User: The target is an alpha-ketoglutarate-dependent dioxygenase AlkB-like domain-containing protein from Protostomia.

Target sequence: MCTSHEDAANDLSENMLIFEDFITKQEETALMNEIEPYMRRLRYEHDHWDDAIHGYRETERRNWNEENSKVLKRVQDVAFPPPTAKLAYVHILDLQKTGYIKPHIDAVRFCGNTIAGLSLLSSSVMRLVHDKQKDKYADFLLKRRSLYIMRDKARYDYTHEVLDEDNSKFKGEIVPRERRISVILRNEPDPEREEDFKS

Starting nanobody, numbered sequentially: QVQLQESGGGLVQAGGSLRLSCAASGTPSSVYIMGWYRQAPGKQREWVAGILNSGLTQYADFVKGRFTISRDNAKNTVFLQMNSLKPEDTAVYYCNRASIIGEKGPGPWGKGTQVTVSS

Predicted structure:
Amino acid sequence: MCTSHEDAANDLSENMLIFEDFITKQEETALMNEIEPYMRRLRYEHDHWDDAIHGYRETERRNWNEENSKVLKRVQDVAFPPPTAKLAYVHILDLQKTGYIKPHIDAVRFCGNTIAGLSLLSSSVMRLVHDKQKDKYADFLLKRRSLYIMRDKARYDYTHEVLDEDNSKFKGEIVPRERRISVILRNEPDPEREEDFKS
Amino acid sequence: QVQLQESGGGLVQAGGSLRLSCAASGTPSSVYIMGWYRQAPGKQREWVAGILNSGLTQYADFVKGRFTISRDNAKNTVFLQMNSLKPEDTAVYYCNRASIIGEKGPGPWGKGTQVTVSS
């Protein structure tokens, strides 16, 4: 974590967790073998209808082979301890070399307090910026084969983005952008955030 | 590019039912939230119900138990079954989509479909 502000470090140190080498090279290959035939048939989109994502393609998947189900269960066990209700679909986002994700907060009506993502194929830099205090931010290096877990304050109070080629740096070092696959798991929405359901 | 067309509105007596349809054309492969919204004269547009591609549904409190959102993926159509209608449900109803990635509201609004509930 590389932060601009001590208060950002306090907010995020327990709410944005990075597990390097969470999957092996063999496990990455197995996931890609199941993902790629389906993903390869999709065209890359260059403009999202809400302008949030550029140079991407995406799909959802519920059913996985036995080997990959074991990998995803490891993610679920770390990210969504009981009694957390997980969403059944896994979101797969393919971001091309020139692709990027603009600052956003995932939809609160349909996603709970925890977002977990596996990074496949390449490393990237994720920037979290406090939604109301724009000088509070932190950068995270999402290394290839790492797992991130974004919870609570990090999930709700900070926008997150994936930096584009021109801005992809971590602690002063360039992090080259290449094709990146995110395997994203989410839990069910929190009914106690009813205020967000009204808008 | 997804294009949405609302239909199924009309005039109905209180206690009656209507079924709204939202036909979508365009790309099928995303984690989209399809939603119904409504706007009564002189009021702000408000969210009514939504459905994720997975089938997960959510409802505003004022319609819970009376309205049911569903989808037919083969026809790219989302439905809103409205039962036990009240005069307060009178509004223009719109469908729109949102993204699970981002909290940006829905895109451009269509003409919608008028629902009028007489007492």
């Amino acid at each position: 974590m590389c932060t601009s502000h001590e208060d950002a470090a306090n907010d995020l140190s327990e709410n944005m967790l990075i597990f390097e080498d969470f999957i092996t090279k063999q496990e990455e290959t197995a996931l890609m073998n199941e993902i790629e035939p389906y993903m390869r048939r999709l065209r890359y989109e260059h403009d999202h209808w809400d302008d949030a994502i550029h140079g991407y393609r995406e799909t959802e998947r519920r059913n996985w082979n036995e080997e990959n189900s074991k990998v995803l269960k490891r993610v679920q066990d770390v990210a969504f301890p009981p009694p957390t209700a997980k969403l059944a679909y896994v979101h797969i986002l393919d971001l091309q070399k020139t692709g990027y994700i603009k600052p956003h907060i995932d939809a609160v009506r349909f996603c709970g307090n925890t977002i977990a993502g596996l990074s496949l194929l390449s490393s990237s830099v994720m920037r979290l910026v406090h939604d109301k205090q724009k000088d509070k931010y932190a950068d995270f290096l999402l290394k290839r084969r790492s797992l991130y877990i974004m919870r609570d304050k990090a999930r709700y109070d900070y926008t997150h983005e994936v930096l584009d080629e021109d801005n992809s740096k971590f602690k002063g070092e360039i992090v080259p952008r290449e094709r990146r696959i995110s395997v994203i798991l989410r839990n069910e929405p929190d009914p106690e955030r009813e205020e967000d359901f009204k808008s | 590019q997804v294009q949405l067309q609302e239909s199924g509105g009309g005039l109905v007596q209180a206690g009656g039912s209507l079924r709204l349809s939202c036909a979508a054309s365009g790309t099928p492969s995303s984690v989209y939230i399809m939603g119904w919204y409504r706007q009564a004269p002189g009021k702000q547009r408000e969210w009514v119900a939504g459905i994720l591609n997975s089938g997960l549904t959510q409802y505003a409190d004022f319609v819970k138990g009376r309205f049911t959102i569903s989808r037919d993926n083969a026809k790219n159509t989302v439905f809103l079954q409205m039962n036990s209608l009240k005069p307060e449900d009178t509004a223009v109803y719109y469908c729109n989509r949102a993204s699970i990635i981002g909290e940006k509201g829905p895109g451009p609004w269509g003409k919608g479909t008028q629902v009028t509930v007489s007492s």

Model: All structures and binding changes here are computed predictions, not laboratory measurements.

User: What do the nanobody mutations V31Y and I33M in CDR1 and E103V in CDR3 do?

Model: The predicted effect is negative, so the starting design remains the current lead. Y31 loses valine's packing against target E60 and H91, while M33 keeps target F110. V103 trades target I105 for A52 and a backbone hydrogen bond to D50. The whole pose shifts, obscuring which mutation is responsible.

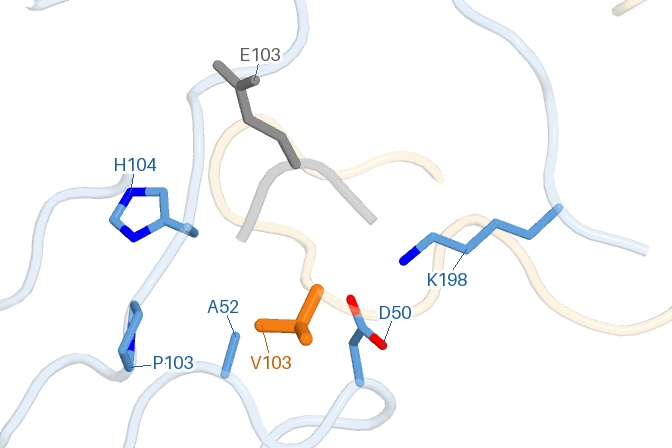
E103V near target D50 and A52, with the old binder overlaid on the new pose: old side chain gray, new orange, target blue. Here and below, any dashes link polar atoms that lie close in one sampled model; a bond that most other predictions lack is treated as absent in the text.

User: What about S54L in CDR2 with R97V in CDR3?

Model: This candidate is more likely to bind, by the model, and becomes the current lead. Position 54 moves from target Y89 to pack against E60 and R62. V97 touches target W49 as arginine did, and binder V2 and P28 join it. Extra nonpolar packing may help, though neither mutation is isolated.

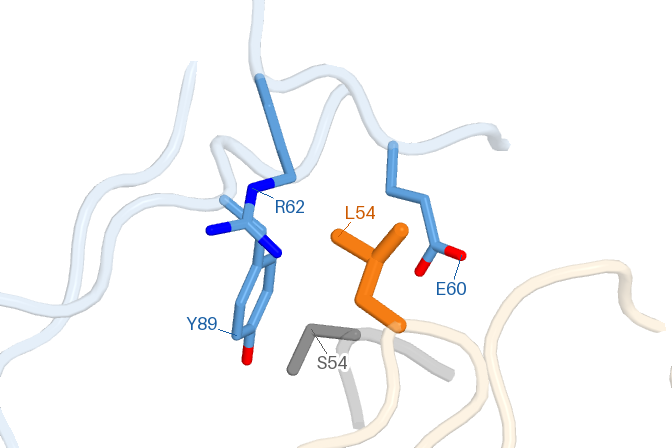
S54L beside target E60, R62 and Y89.

User: And L52V in CDR2 with A98V in CDR3?

Model: Binding becomes less likely in the model, so both are dropped. V52 still meets target Y89 and F110, and position 98 still only grazes target W49. Binder L54 loses target R62, but these similar contacts hardly explain the decline.

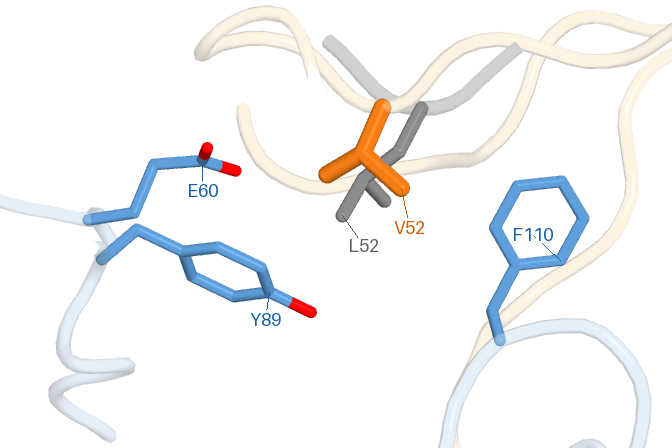
L52V with target E60, Y89 and F110.

User: How does S30Y in CDR1 fare with I101L and G102S in CDR3?

Model: The predicted effect is neutral, and the current lead stays. Y30 exchanges serine's hydrogen bond to the target E58 backbone for one to E60, and lies along E58 to E60. L101 keeps target H104 but swaps H91 for I53, while position 102 remains peripheral. Gains and losses may cancel.

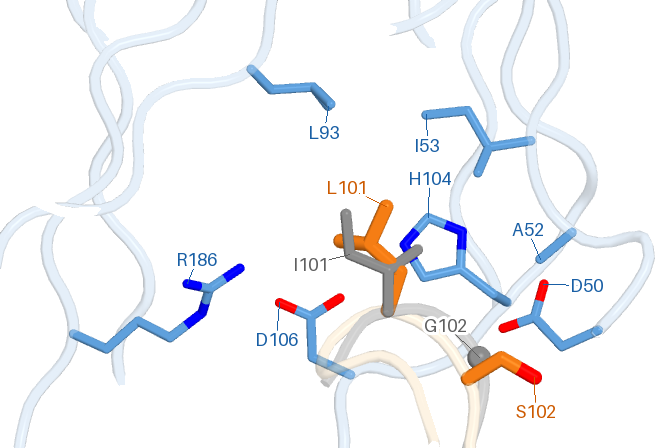
I101L and G102S near target D50, A52, I53 and H104.

User: What happens with L52A alone?

Model: The model finds binding about as likely, and the mutation is not kept. Alanine loses target Y89 but retains F110, while binder L56 gains target P189 and binder Q58 hydrogen-bonds to the target R109 backbone. Leucine's bulk seems dispensable here.

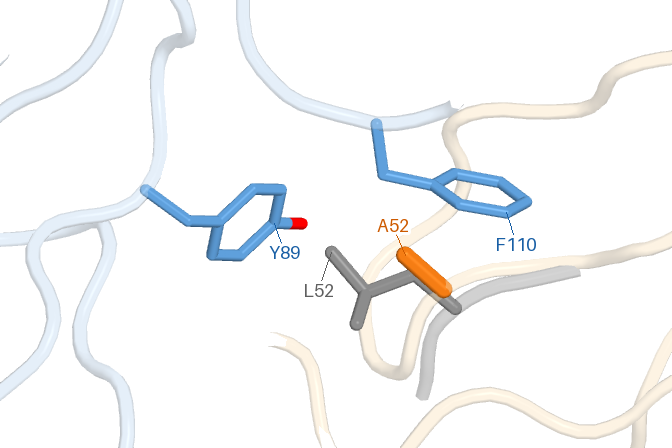
L52A beside target Y89 and F110.

User: What about S30K, I33V and V97F?

Model: The predicted effect is strongly negative, so none carries forward. K30 forfeits the hydrogen bond to target E58 and finds no stable partner. V33 and F97 keep target F110 and W49 respectively, but binder V31 loses target H91 and binder L56 loses F110. Loosening in several places may contribute.

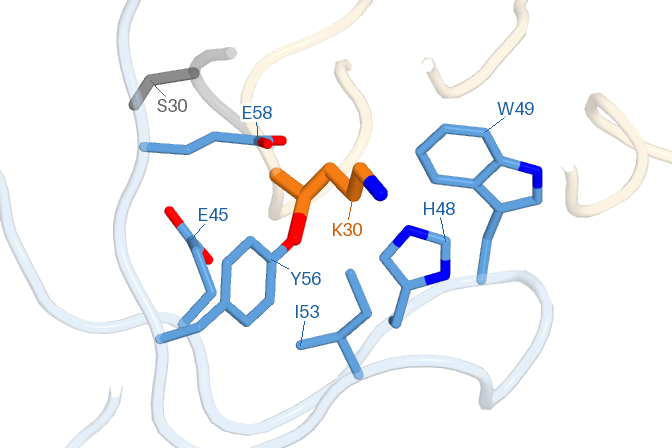
S30K near target W49, Y56 and E58, with the old binder overlaid on the new pose.

User: Does Y59K in CDR2 matter?

Model: Predicted binding is essentially unchanged, as is the current lead. Tyrosine only brushes target E194, and lysine makes no lasting contact, suggesting this position lies outside the working interface.

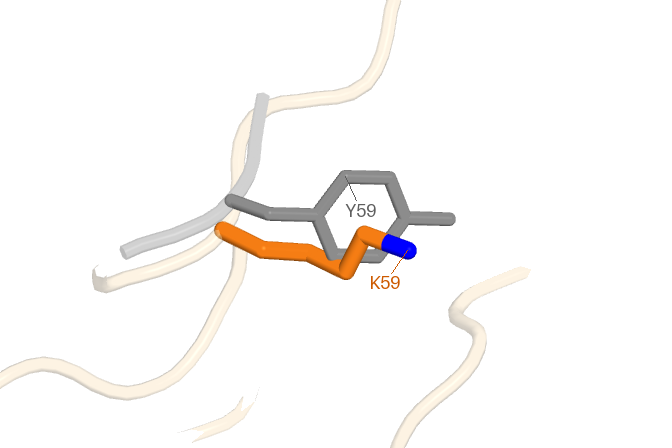
Y59K, with no target residue close enough to draw.

User: And P28T in CDR1 with N53S and L54I in CDR2?

Model: By the model, this candidate is less likely to bind and is set aside. T28 gives up proline's packing on target H48 and W49. S53 hydrogen-bonds to target E60 where asparagine packed, and I54 keeps target R62 but exchanges E60 for Y89. Losing the ring contacts could matter, but the mutations are not separated.

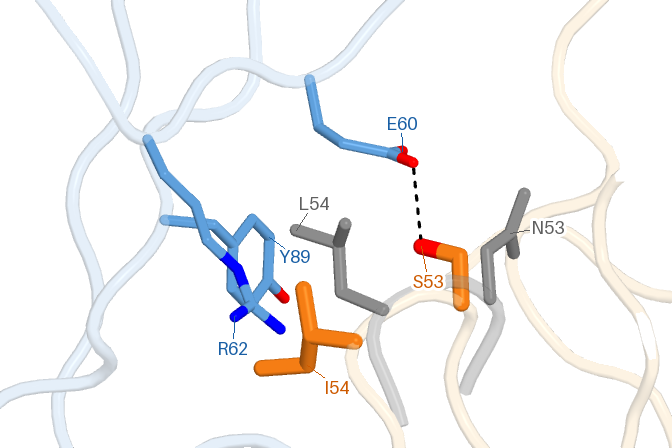
L54I and N53S near target E60, R62 and Y89.

User: What do G50V and L52N in CDR2 do with I100V in CDR3?

Model: They make binding far less likely in the model and are discarded. In the current lead, G50 skims target F110, L52 packs against Y89 and F110, and I100 contacts F110 and R186 while pairing backbones with A107. The candidate has no reliable pose, so disruption around F110 is only a guess.

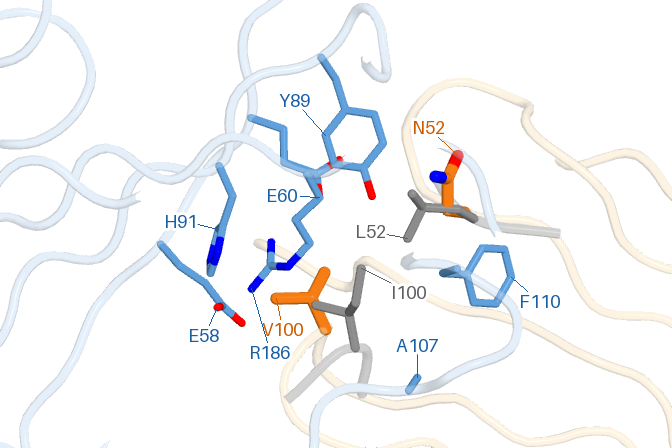
I100V and L52N with target Y89, A107, F110 and R186.

User: What if L52R accompanies the reversions L54S and V97R?

Model: The predicted effect is negative, and the current lead holds. In a shifted pose, R52 leaves target Y89 and F110 for a salt bridge with E60. S54 loses target R62 and hydrogen-bonds to E60, while R97 leaves target W49 to pair with E45. The new salt bridges apparently cannot offset the lost aromatic packing.

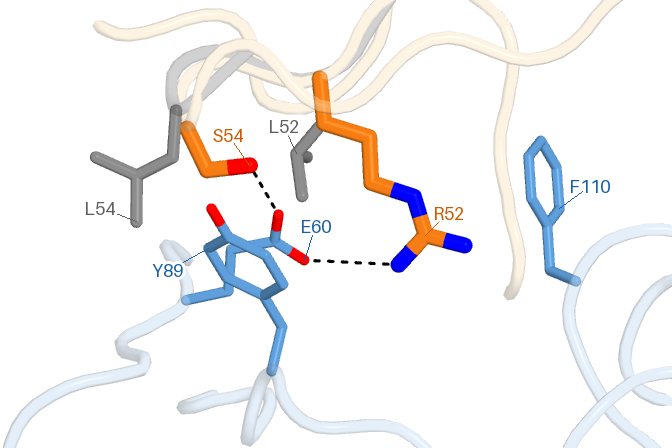
L54S and L52R near target E60, Y89 and F110, with the old binder overlaid on the new pose.

User: How about G50I with G102Y and P108V in CDR3?

Model: This candidate is much less likely to bind, by the model, and is not kept. Where the glycines made glancing contact, I50 presses on target F110 and Y102 on D50 and A52. Position 108 drifts from target W49 toward R109. The pose moves, costing binder V31 its hold on target E60 and H91, and framework W47 its hold on target R109. Added bulk may displace the nanobody.

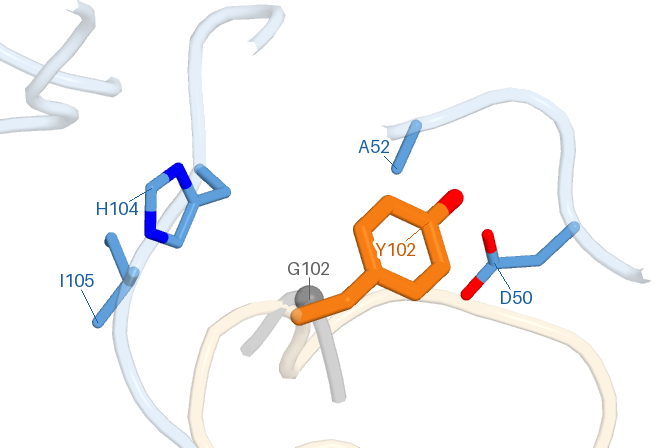
G102Y beside target D50, A52, H104 and I105.

User: What does I101R do alone?

Model: Its predicted effect is positive, making this the current lead. Isoleucine packed against target H91 and H104. Arginine keeps H104, adds I53 and forms salt bridges with target D50 and E58, while binder S99 gains a hydrogen bond to D50. A long, positive side chain seems to suit this site, reaching both acids while still packing.

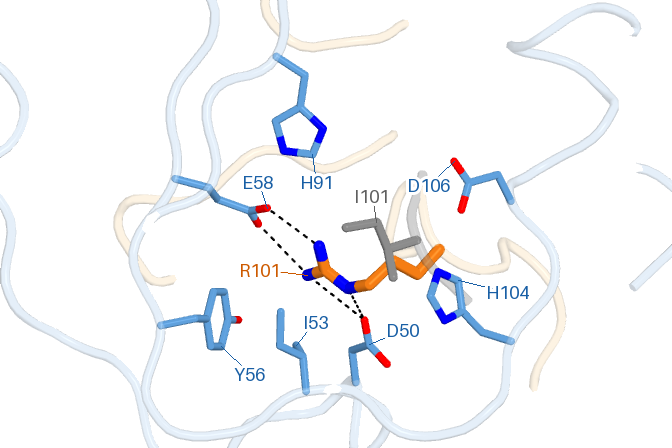
I101R among target D50, I53, E58 and H104.

User: And L54G on that background?

Model: The model sees no real difference, so the current lead stands. Glycine gives up most of leucine's contact with target E60 and Y89, while binder L56 gains target P189 and binder Q58 bonds to the target R109 backbone. Leucine appears unnecessary here.

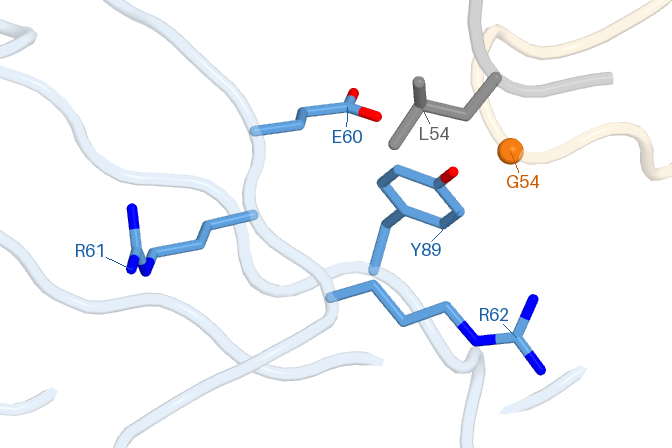
L54G near target E60, R62 and Y89.

User: What about G102R alone?

Model: The predicted effect is neutral, and it is not adopted. Glycine hardly reached target I105 and A107, whereas arginine packs against A52 and forms a salt bridge with D51. The contacts do not explain why this brings no gain.

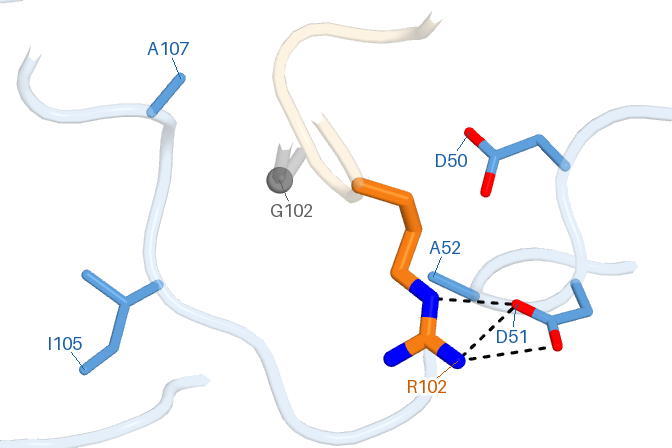
G102R beside target D50, D51 and A52.

User: What if L54G and G102R are combined with A98S?

Model: Together they make binding more likely, by the model, and give the new current lead. G54's backbone hydrogen-bonds to target E60, as does binder N53. R102 again meets target D51 and A52, and adds a hydrogen bond to the P103 backbone. S98, like alanine, only brushes target W49. Since L54G and G102R are each neutral alone, the gain may come from A98S or the combination.

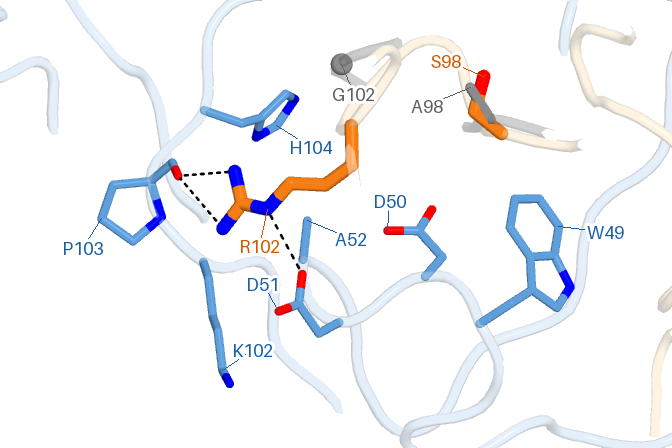
G102R and A98S near target W49, D51, A52 and P103.

User: And N53S and V97R with K104G in CDR3?

Model: The predicted effect is positive, and all three carry forward. S53 keeps asparagine's hydrogen bond to target E60, with less packing. R97 scarcely reaches target W49, which binder P28 and S99 also release. G104 makes no steady contact but removes a positive charge near target R109. Relieved repulsion is a plausible cause, though K104G is never tested alone.

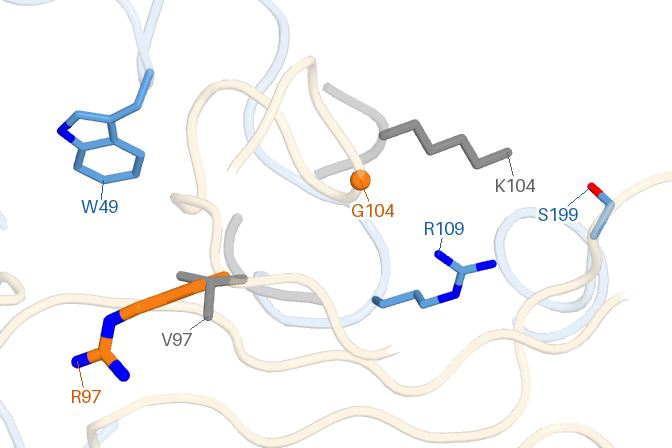
K104G and V97R near target W49 and R109.

User: Which design is best overall?

Model: That last candidate, which the model finds far more likely to bind than the start, with a confidently predicted interface. Its net mutations are N53S, S54G, A98S, I101R, G102R and K104G.

Final sequence: QVQLQESGGGLVQAGGSLRLSCAASGTPSSVYIMGWYRQAPGKQREWVAGILSGGLTQYADFVKGRFTISRDNAKNTVFLQMNSLKPEDTAVYYCNRSSIRREGGPGPWGKGTQVTVSS

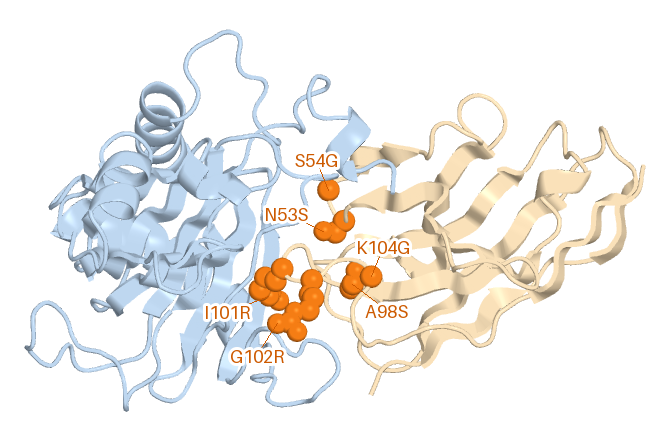
The final complex, target pale blue and binder pale orange, with side chains that differ from the start as orange spheres.

User: What does this target want from a binder?

Model: The predictions favor positive charge facing the target's acidic patch. The clearest case is binder R101 bridging target D50 and E58. Binder R102 pairs with target D51, but appears in an improved design only alongside other mutations. Near target R109, they favor acidic E103 and no lysine at binder position 104.

They also favor nonpolar packing around target F110, supplied by binder I33, L52, L56 and I100, with I100's backbone bonded to target A107. Along target E58 to E60, compact binder V31 packs and S53 offers a hydrogen bond. Binder position 54 needs no large side chain.

They argue against enlarging binder G50 or V31, although that evidence comes only from combined mutations, and against trading aromatic contacts for salt bridges.